Mutating a nanobody against an MPN domain-containing protein

The target is an MPN domain-containing protein from a Salegentibacter species.

Target sequence: MVDIKIVIKNALEKLASSLILVHNHPSGNAKPGENDKVQTRLLKEAAALFDISLLDHLIIAGDEYFSFADDGLI

Starting nanobody, numbered sequentially along the chain: QVQLQESGGGLVQPGGSLRLSCAASGSISSDNLMGWYRQTPGNQRELVATIFSTGASKYADSLKGRFTISRENAENTVYLQMNSLKPEDTAIYYCKYGDIEFGVILIVYWGQGTQVTVSS

Backbone model:
Amino acid sequence: MVDIKIVIKNALEKLASSLILVHNHPSGNAKPGENDKVQTRLLKEAAALFDISLLDHLIIAGDEYFSFADDGLI
Amino acid sequence: QVQLQESGGGLVQPGGSLRLSCAASGSISSDNLMGWYRQTPGNQRELVATIFSTGASKYADSLKGRFTISRENAENTVYLQMNSLKPEDTAIYYCKYGDIEFGVILIVYWGQGTQVTVSS
């Protein structure tokens, strides 16, 4: 689960205009679940209030990772 | 700040092999993403392969099987083994680095690029 307030705090402290979210699935399945999609949308909306662009969300699972941007989900 | 030093590029005949290296120095986190992208004139940079400090990796579908990414975390160095090279692999290869802090990458660094030329 992503902590949106910590993500935004760090982005503001570094004066970032964009961010890439990185998330680990311990299960070994890199495909996003519905909760991952909801959290991605919420972070995108929250970041946009501060003019910060969410460029991608990368899900790590075992030996592979999934990119939201590569699959058109962002 | 992070500096990236690429090496290993050059001229090679079709069917040959090359191994690229990229060493990251400066303010390096233990949790990071490194990788290789390549670019030909008139085109956008394209993914070759990436690897997290955990070992999780991803390849461009067309390169899987011929190219292998690996890393040495103690040296903050990523390697790209390129086998069975073809003329279409001719490109400038760029190293990519991103620190992961609190589940995010905020700044991405790029190397200067190393030329790989595959020609008879």

All structures and binding effects described here are computed estimates, and none has been tested by experiment.

Round 1. A56N + K58N, in CDR2 of the starting nanobody, is computed to be unfavorable. Before the change, Ala56 rests against target Asp63 and Glu64, while Lys58 lies on target Tyr65 and forms a salt bridge with Asp70. A short, neutral asparagine cannot replace that charge pair, which may account for the loss. The variant cannot be placed reliably on the target, so its contacts are unknown. The starting design remains the incumbent, the best design so far and the basis for the next round.

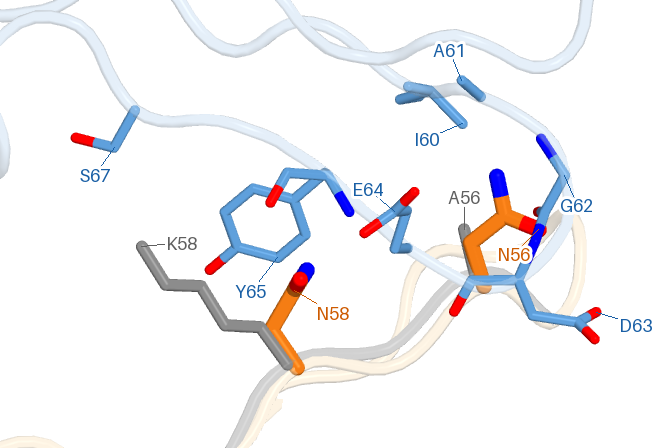
A56N + K58N is overlaid on the earlier pose near target Asp63, Glu64 and Tyr65, with old side chains in gray, new ones in orange and target residues in blue. The close-ups each come from a single predicted structure, whose polar contacts are dashed; the text follows the consensus of the predictions, so the two can differ.

Round 2. With F52M + A56H + S57N, all in CDR2, predicted affinity decreases. Phe52 covers a hydrophobic patch of target Val22, Leu58, Ile60 and Tyr65, and methionine gives up Val22. Binder Lys58 also loses its salt bridge to target Asp70, although it now touches Ser67. These losses seem to outweigh new hydrogen bonds to the target backbone, from His56 to Gly62 and from the main chain of Asn57 to Tyr65.

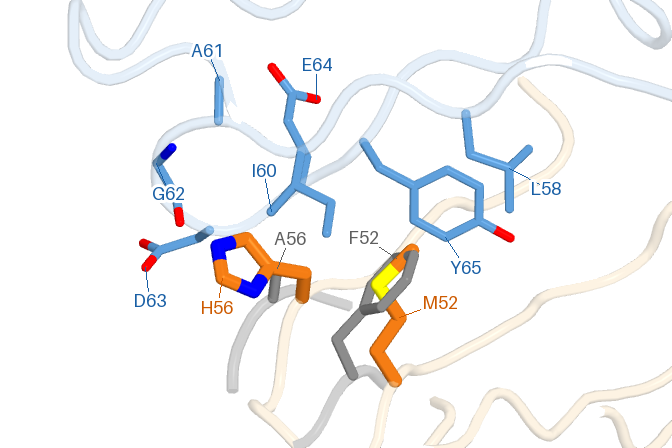
A56H and F52M are shown with target Leu58, Ile60 and the loop from Ala61 to Tyr65.

Round 3. The CDR3 pair E101S + L106Y has a positive predicted effect and is carried forward. Ser101 gives up the salt bridge that glutamate makes with target Lys14. Tyr106 keeps the leucine's packing against target Asn10, Ala11, Lys14 and Ala16 and adds a hydrogen bond to Asn10. A ring with a polar tip plausibly suits this partly polar helix face, although the two mutations are not tested separately.

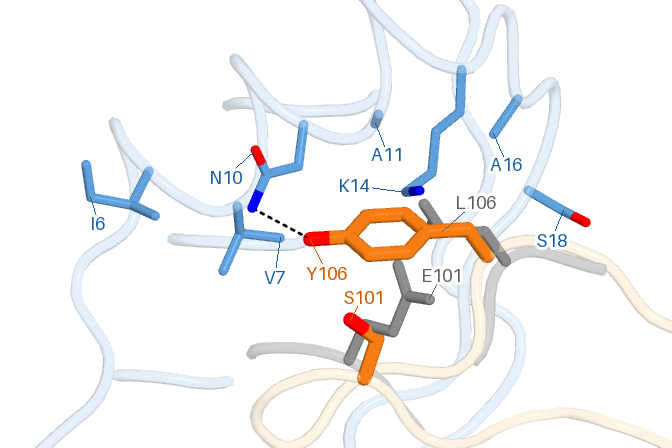
L106Y + E101S is shown beside target Asn10, Ala11, Lys14 and Ala16.

Round 4. T50I + Y106D is strongly disfavored by the calculation. In the incumbent, Thr50 of CDR2 hydrogen-bonds to target Tyr65, and Tyr106 lies along the target helix. Isoleucine has no polar group to maintain the first interaction, and aspartate replaces a broad ring with a small charged group that is costly to bury. Either could be responsible, and the model yields no dependable complex in which to tell them apart.

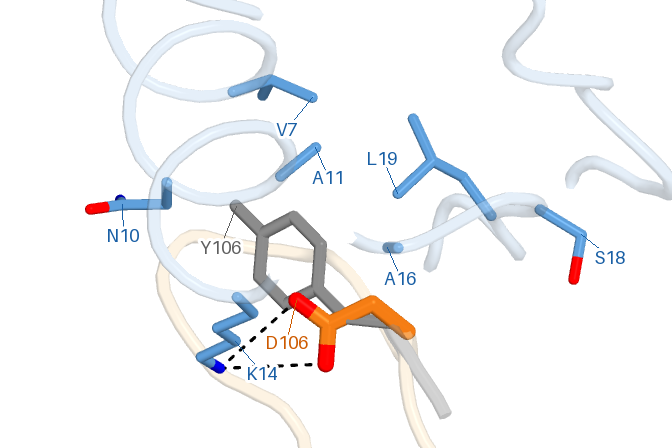
Y106D is shown with target Asn10, Ala11, Lys14, Ala16 and Leu19.

Round 5. Predicted affinity decreases sharply with I105P in CDR3. Ile105 pairs its backbone with that of target Ile20, on a strand, and its side chain rests on Ile20 and Val22. Proline lacks an amide hydrogen and restricts the backbone, so it probably disrupts this strand-like pairing. No well-defined binding arrangement emerges for the variant.

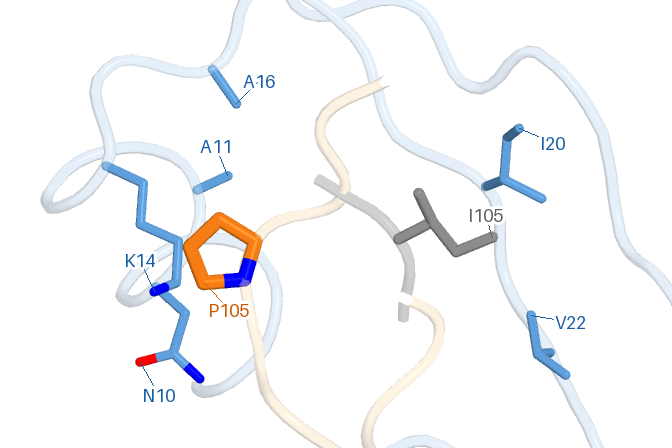
I105P is overlaid on the earlier pose beside target Ile20 and Val22.

Round 6. T50N is computed to be favorable and becomes part of the incumbent. Like threonine, Asn50 touches target Tyr65 and hydrogen-bonds to it. Binder Lys58 loses some packing against target Asp70 but keeps the salt bridge. The predicted gain belongs to this one mutation, yet the contacts do not explain it. One possibility is that the longer amide meets the tyrosine with better geometry.

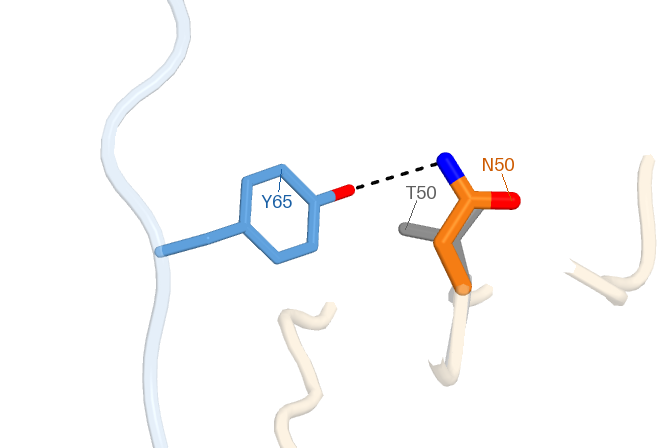
T50N is shown next to target Tyr65.

Round 7. For L33V + V104L, the predicted effect is strongly negative. Leu33, in CDR1, only grazes target Leu58, whereas Val104, in CDR3, sits against target Val7 and Leu19. Leucine may be too long for that space, and it lacks the beta branching that favors an extended backbone. Shortening residue 33 could also matter, and the variant's placement is too uncertain to decide.

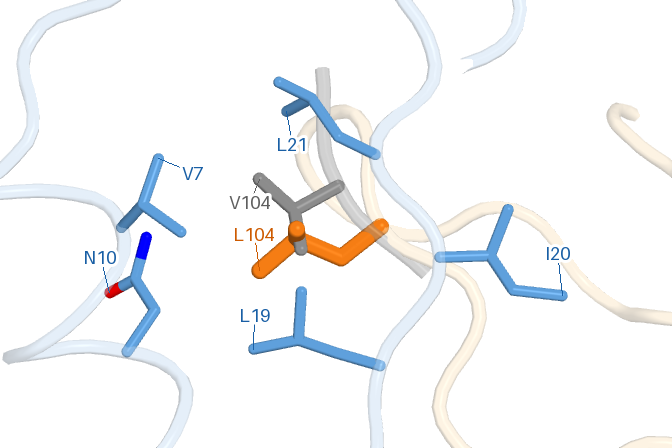
V104L is shown among target Val7, Asn10, Leu19, Ile20 and Leu21.

Round 8. G55N + K58R + I100T proves highly unfavorable in the calculation. Arg58 preserves the contacts with target Tyr65 and Asp70, but Asn55 loses the glycine's faint contact with target Asp63, and Thr100 no longer rests on target Val22. The nanobody shifts, separating Asn50 from target Tyr65 and Phe52 from target Leu58. Losing a hydrophobic support at position 100 may contribute, though any of the three mutations could drive the movement.

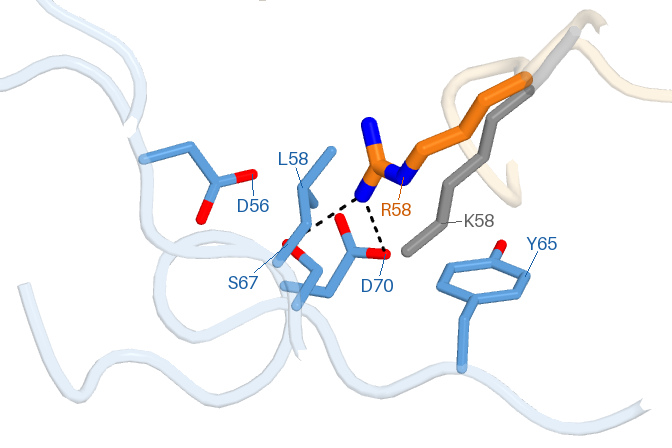
K58R is shown near target Tyr65, Ser67 and Asp70, with the old binder overlaid on the new pose.

Round 9. G55Y leaves predicted affinity essentially unchanged and is not retained. Tyrosine, like glycine, merely brushes target Asp63, and elsewhere binder Val104 loses contact with target Leu19. This CDR2 position appears to lie at the margin of the interface, where a large ring finds little to hold.

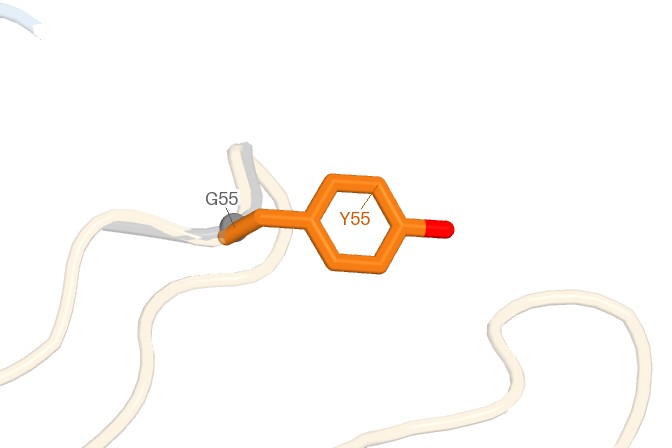
G55Y is shown with no target residue close enough to be drawn.

Round 10. The calculation disfavors D31L + S57T + Y106L. Residue 31, in CDR1, has no stable target contact in either form, and Thr57 keeps the backbone bond to target Asp63. Leu106 covers the same target residues as tyrosine but cannot hydrogen-bond to Asn10 through its side chain. Nearby, Phe102 gains contact with target Asn10, Val104 moves from target Leu19 to Leu21, and Ile105 loses its packing against target Ile20. Together with round 3, this suggests that the tyrosine is useful, though neither round isolates it.

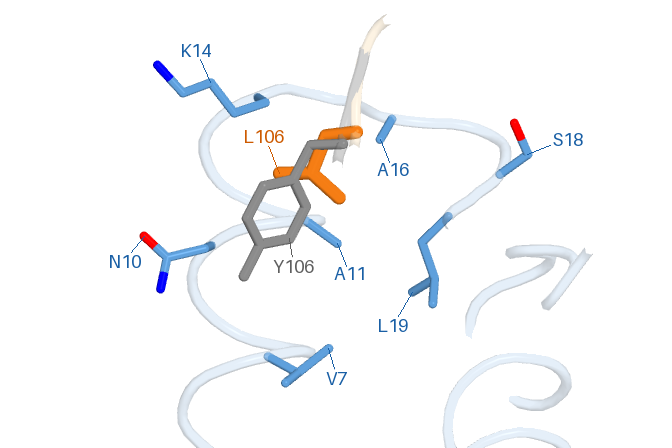
Y106L is shown against target Asn10, Ala11, Lys14, Ala16 and Leu19.

Round 11. I105L causes a large decrease in predicted affinity. Leucine retains both the backbone hydrogen bond and the packing with target Ile20, but it no longer reaches Val22. Because the two side chains are isomers, the difference is one of shape. The beta branch of isoleucine probably lets it span both target residues while supporting an extended backbone.

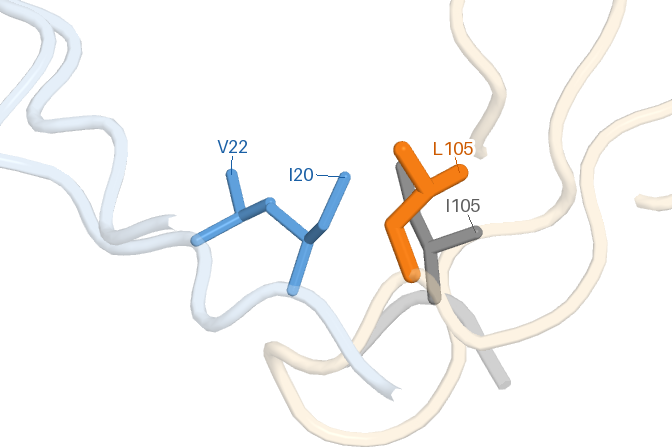
I105L is shown with target Ile20 and Val22.

Round 12. F52W has a strongly negative predicted effect. Phe52 fits against target Val22, Leu58, Ile60 and Tyr65, whereas the tryptophan variant has no trustworthy position on the target. The larger indole probably cannot fit the same space. Given the reduced coverage by methionine in round 2, a single phenyl ring seems well matched to this patch.

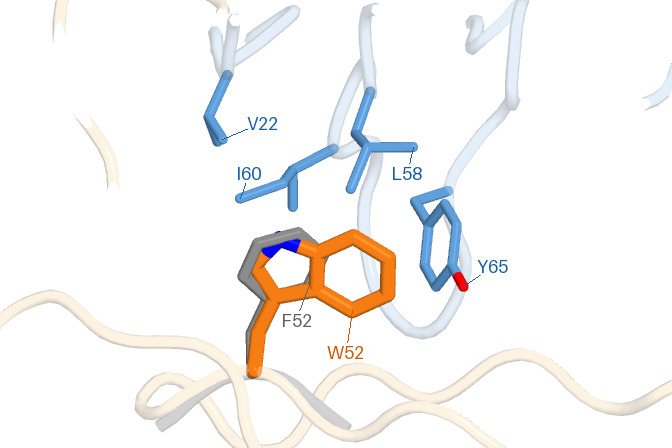
F52W is overlaid on the earlier pose among target Val22, Leu58, Ile60 and Tyr65.

Round 13. With A56S + S57Y + D99P, predicted affinity increases, and the variant becomes the incumbent. Ser56 exchanges the alanine's packing for a hydrogen bond to the backbone of target Gly62. Tyr57 takes over the packing against target Asp63 and Glu64, keeps the backbone bond to Asp63 and adds another to Tyr65. Closer pairing with this target loop is a plausible cause. Pro99, like the aspartate before it, makes no lasting target contact, but it might help by stiffening CDR3.

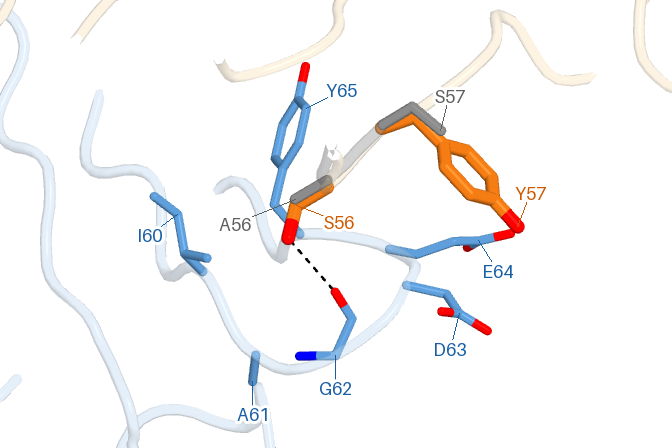
A56S and S57Y are shown along target residues Ile60 to Tyr65.

Round 14. I107A is computed to be roughly neutral, so the incumbent stands. Neither isoleucine nor alanine at this CDR3 position engages the target consistently. Although it directly follows Ile105 and Tyr106, this side chain appears to contribute little to the interface.

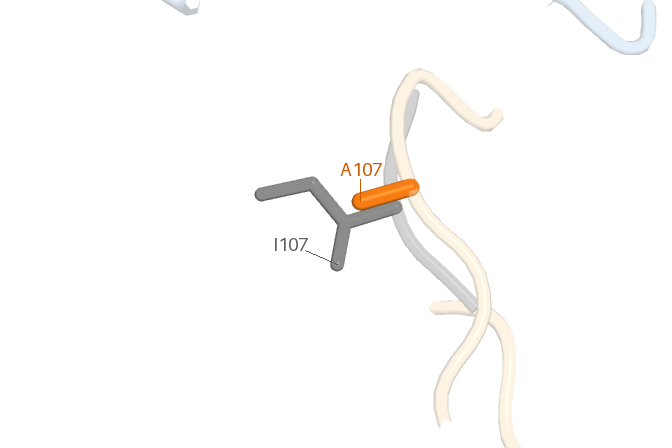
I107A is shown without target residues, as none lies near enough to be drawn.

Round 15. S56L + V104I is heavily disfavored by the calculation. Leu56 touches target Ile60, Asp63, Glu64 and Tyr65 but forfeits the hydrogen bond to Gly62. Its neighbor Tyr57 loses the backbone bond to target Asp63 and the packing against Asp63 and Glu64. Ile104 trades target Leu19 for Leu21, and binder Asp61 comes close to the like charge of target Asp70. Bulk at position 56 may pry the paired loops apart, although the mutation at 104 could share the blame.

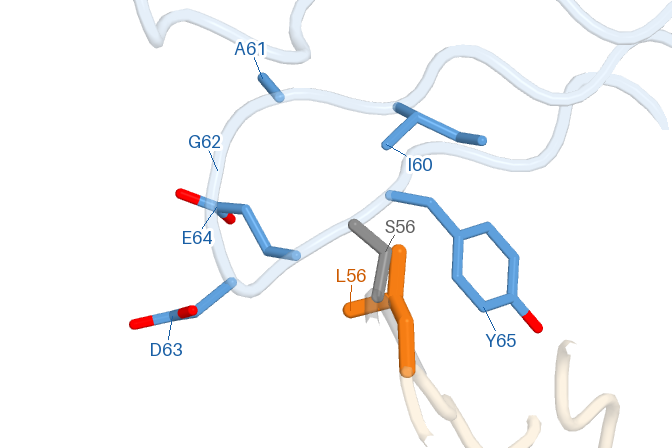
S56L is shown beside target Ile60, Gly62, Asp63, Glu64 and Tyr65.

Round 16. Predicted affinity decreases steeply for N50F + S56I + V104W. The mutations remove the side chains that hydrogen-bond to target Tyr65 and Gly62, and put an indole where valine meets target Val7 and Leu19. All three add bulk, so crowding is a reasonable suspicion, but there is no reliable model of the complex to confirm it.

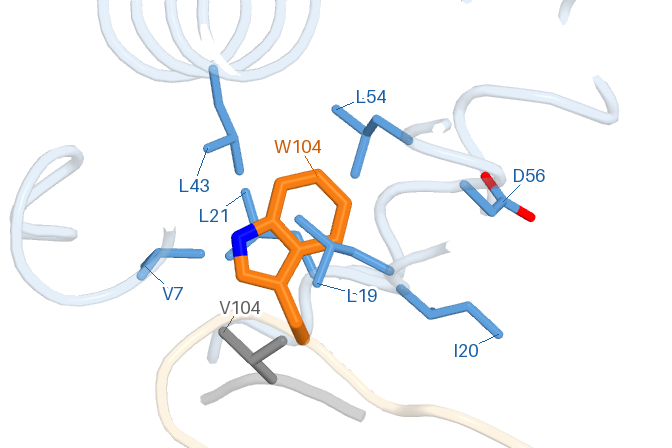
V104W is overlaid on the earlier pose near target Val7, Leu19, Ile20 and Leu21.

Round 17. L33M + S56P + Y106H is computed to be very unfavorable. Met33 makes firmer contact with target Leu58, but Pro56 rests on target Ile60 and Glu64 without bonding to Gly62. His106 retains only target Lys14 and Ala16, leaving Asn10, Ala11 and Leu19 behind, and binder Ile100 parts from target Val22. The losses in CDR2 and CDR3 apparently overwhelm any benefit in CDR1.

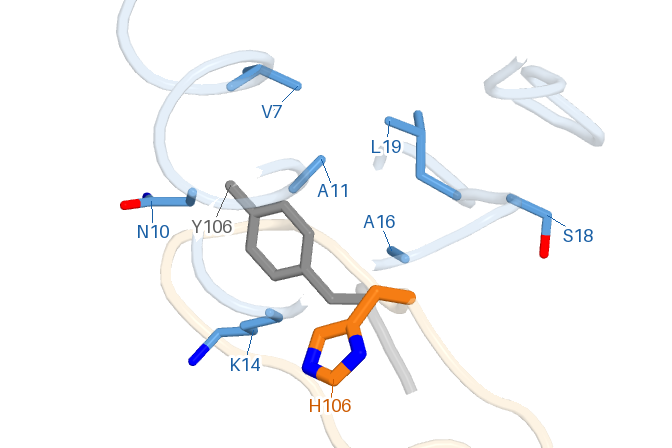
Y106H is shown with target Asn10, Ala11, Lys14, Ala16 and Leu19.

Round 18. The predicted effect of L33Y + S56H is strongly negative. Locally, both residues gain contacts: Tyr33 lies against target Leu58 and Tyr65 and hydrogen-bonds to the latter, while His56 keeps the bond to target Gly62 and also touches Ile60, Asp63 and Glu64. In CDR3, however, Ile100 loses target Val22, and both Val104 and Tyr106 lose target Leu19. Larger side chains on one side of the interface may unseat the other.

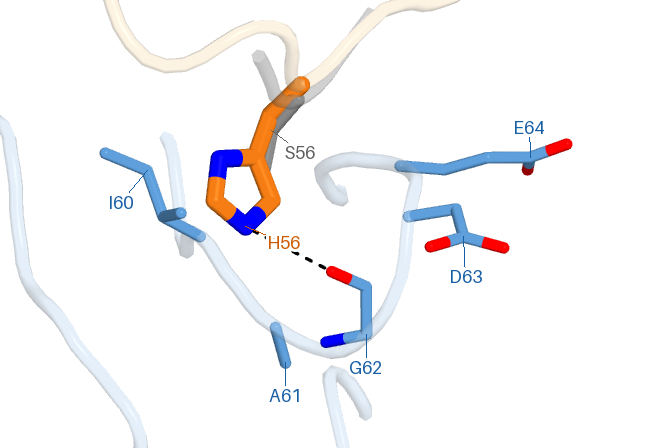
S56H is shown beside target residues Ile60 to Glu64.

The best design is the incumbent from round 13, which carries T50N + A56S + S57Y + D99P + E101S + L106Y. The calculation favors it over the starting nanobody by a wide margin, and its interface is modeled with confidence.

Final sequence: QVQLQESGGGLVQPGGSLRLSCAASGSISSDNLMGWYRQTPGNQRELVANIFSTGSYKYADSLKGRFTISRENAENTVYLQMNSLKPEDTAIYYCKYGPISFGVIYIVYWGQGTQVTVSS

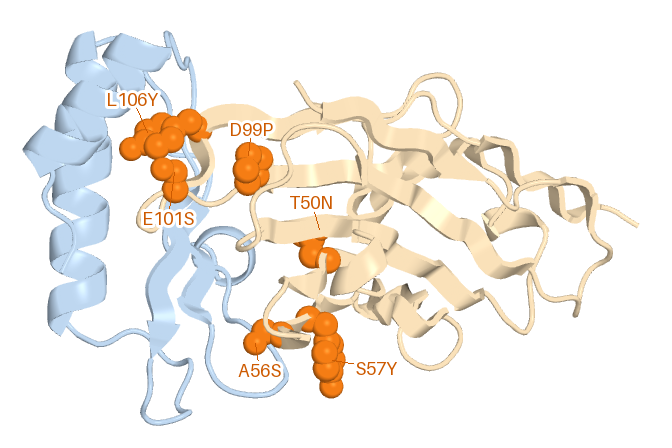
The whole final complex is shown with the target in pale blue, the binder in pale orange and the side chains that differ from the start as orange spheres.

The predictions favor a binder that pairs its backbone with two stretches of this target and fits side chains closely around them. In CDR3, Gly103 and Ile105 bond to the target strand at Val22 and Ile20. The calculation clearly prefers isoleucine to leucine or proline at 105. Combined mutations suggest, less directly, a hydrophobic isoleucine at 100 for target Val22, a compact valine at 104 for target Val7 and Leu19, and a tyrosine at 106 to cover the target helix and bond to Asn10.

In CDR2, the predictions favor a small polar residue at 50, with asparagine ahead of threonine opposite target Tyr65, and phenylalanine at 52 on the hydrophobic patch. A small hydrogen-bonding serine at 56 and a tyrosine at 57, introduced together with Pro99, suit the target loop from Gly62 to Tyr65. Positive charges complete the modeled interface, with Lys58 paired to target Asp70 and framework Lys64 to target Glu64. The substitutions tried alone at 55 and 107 make little predicted difference.

The calculations argue against tryptophan at 52, and they disfavor every tested combination that enlarges Val104, replaces Leu33 or Tyr106, or puts anything larger than serine at 56. Added contacts are not expected to help if they cost the backbone pairing or the hydrophobic fit already in place.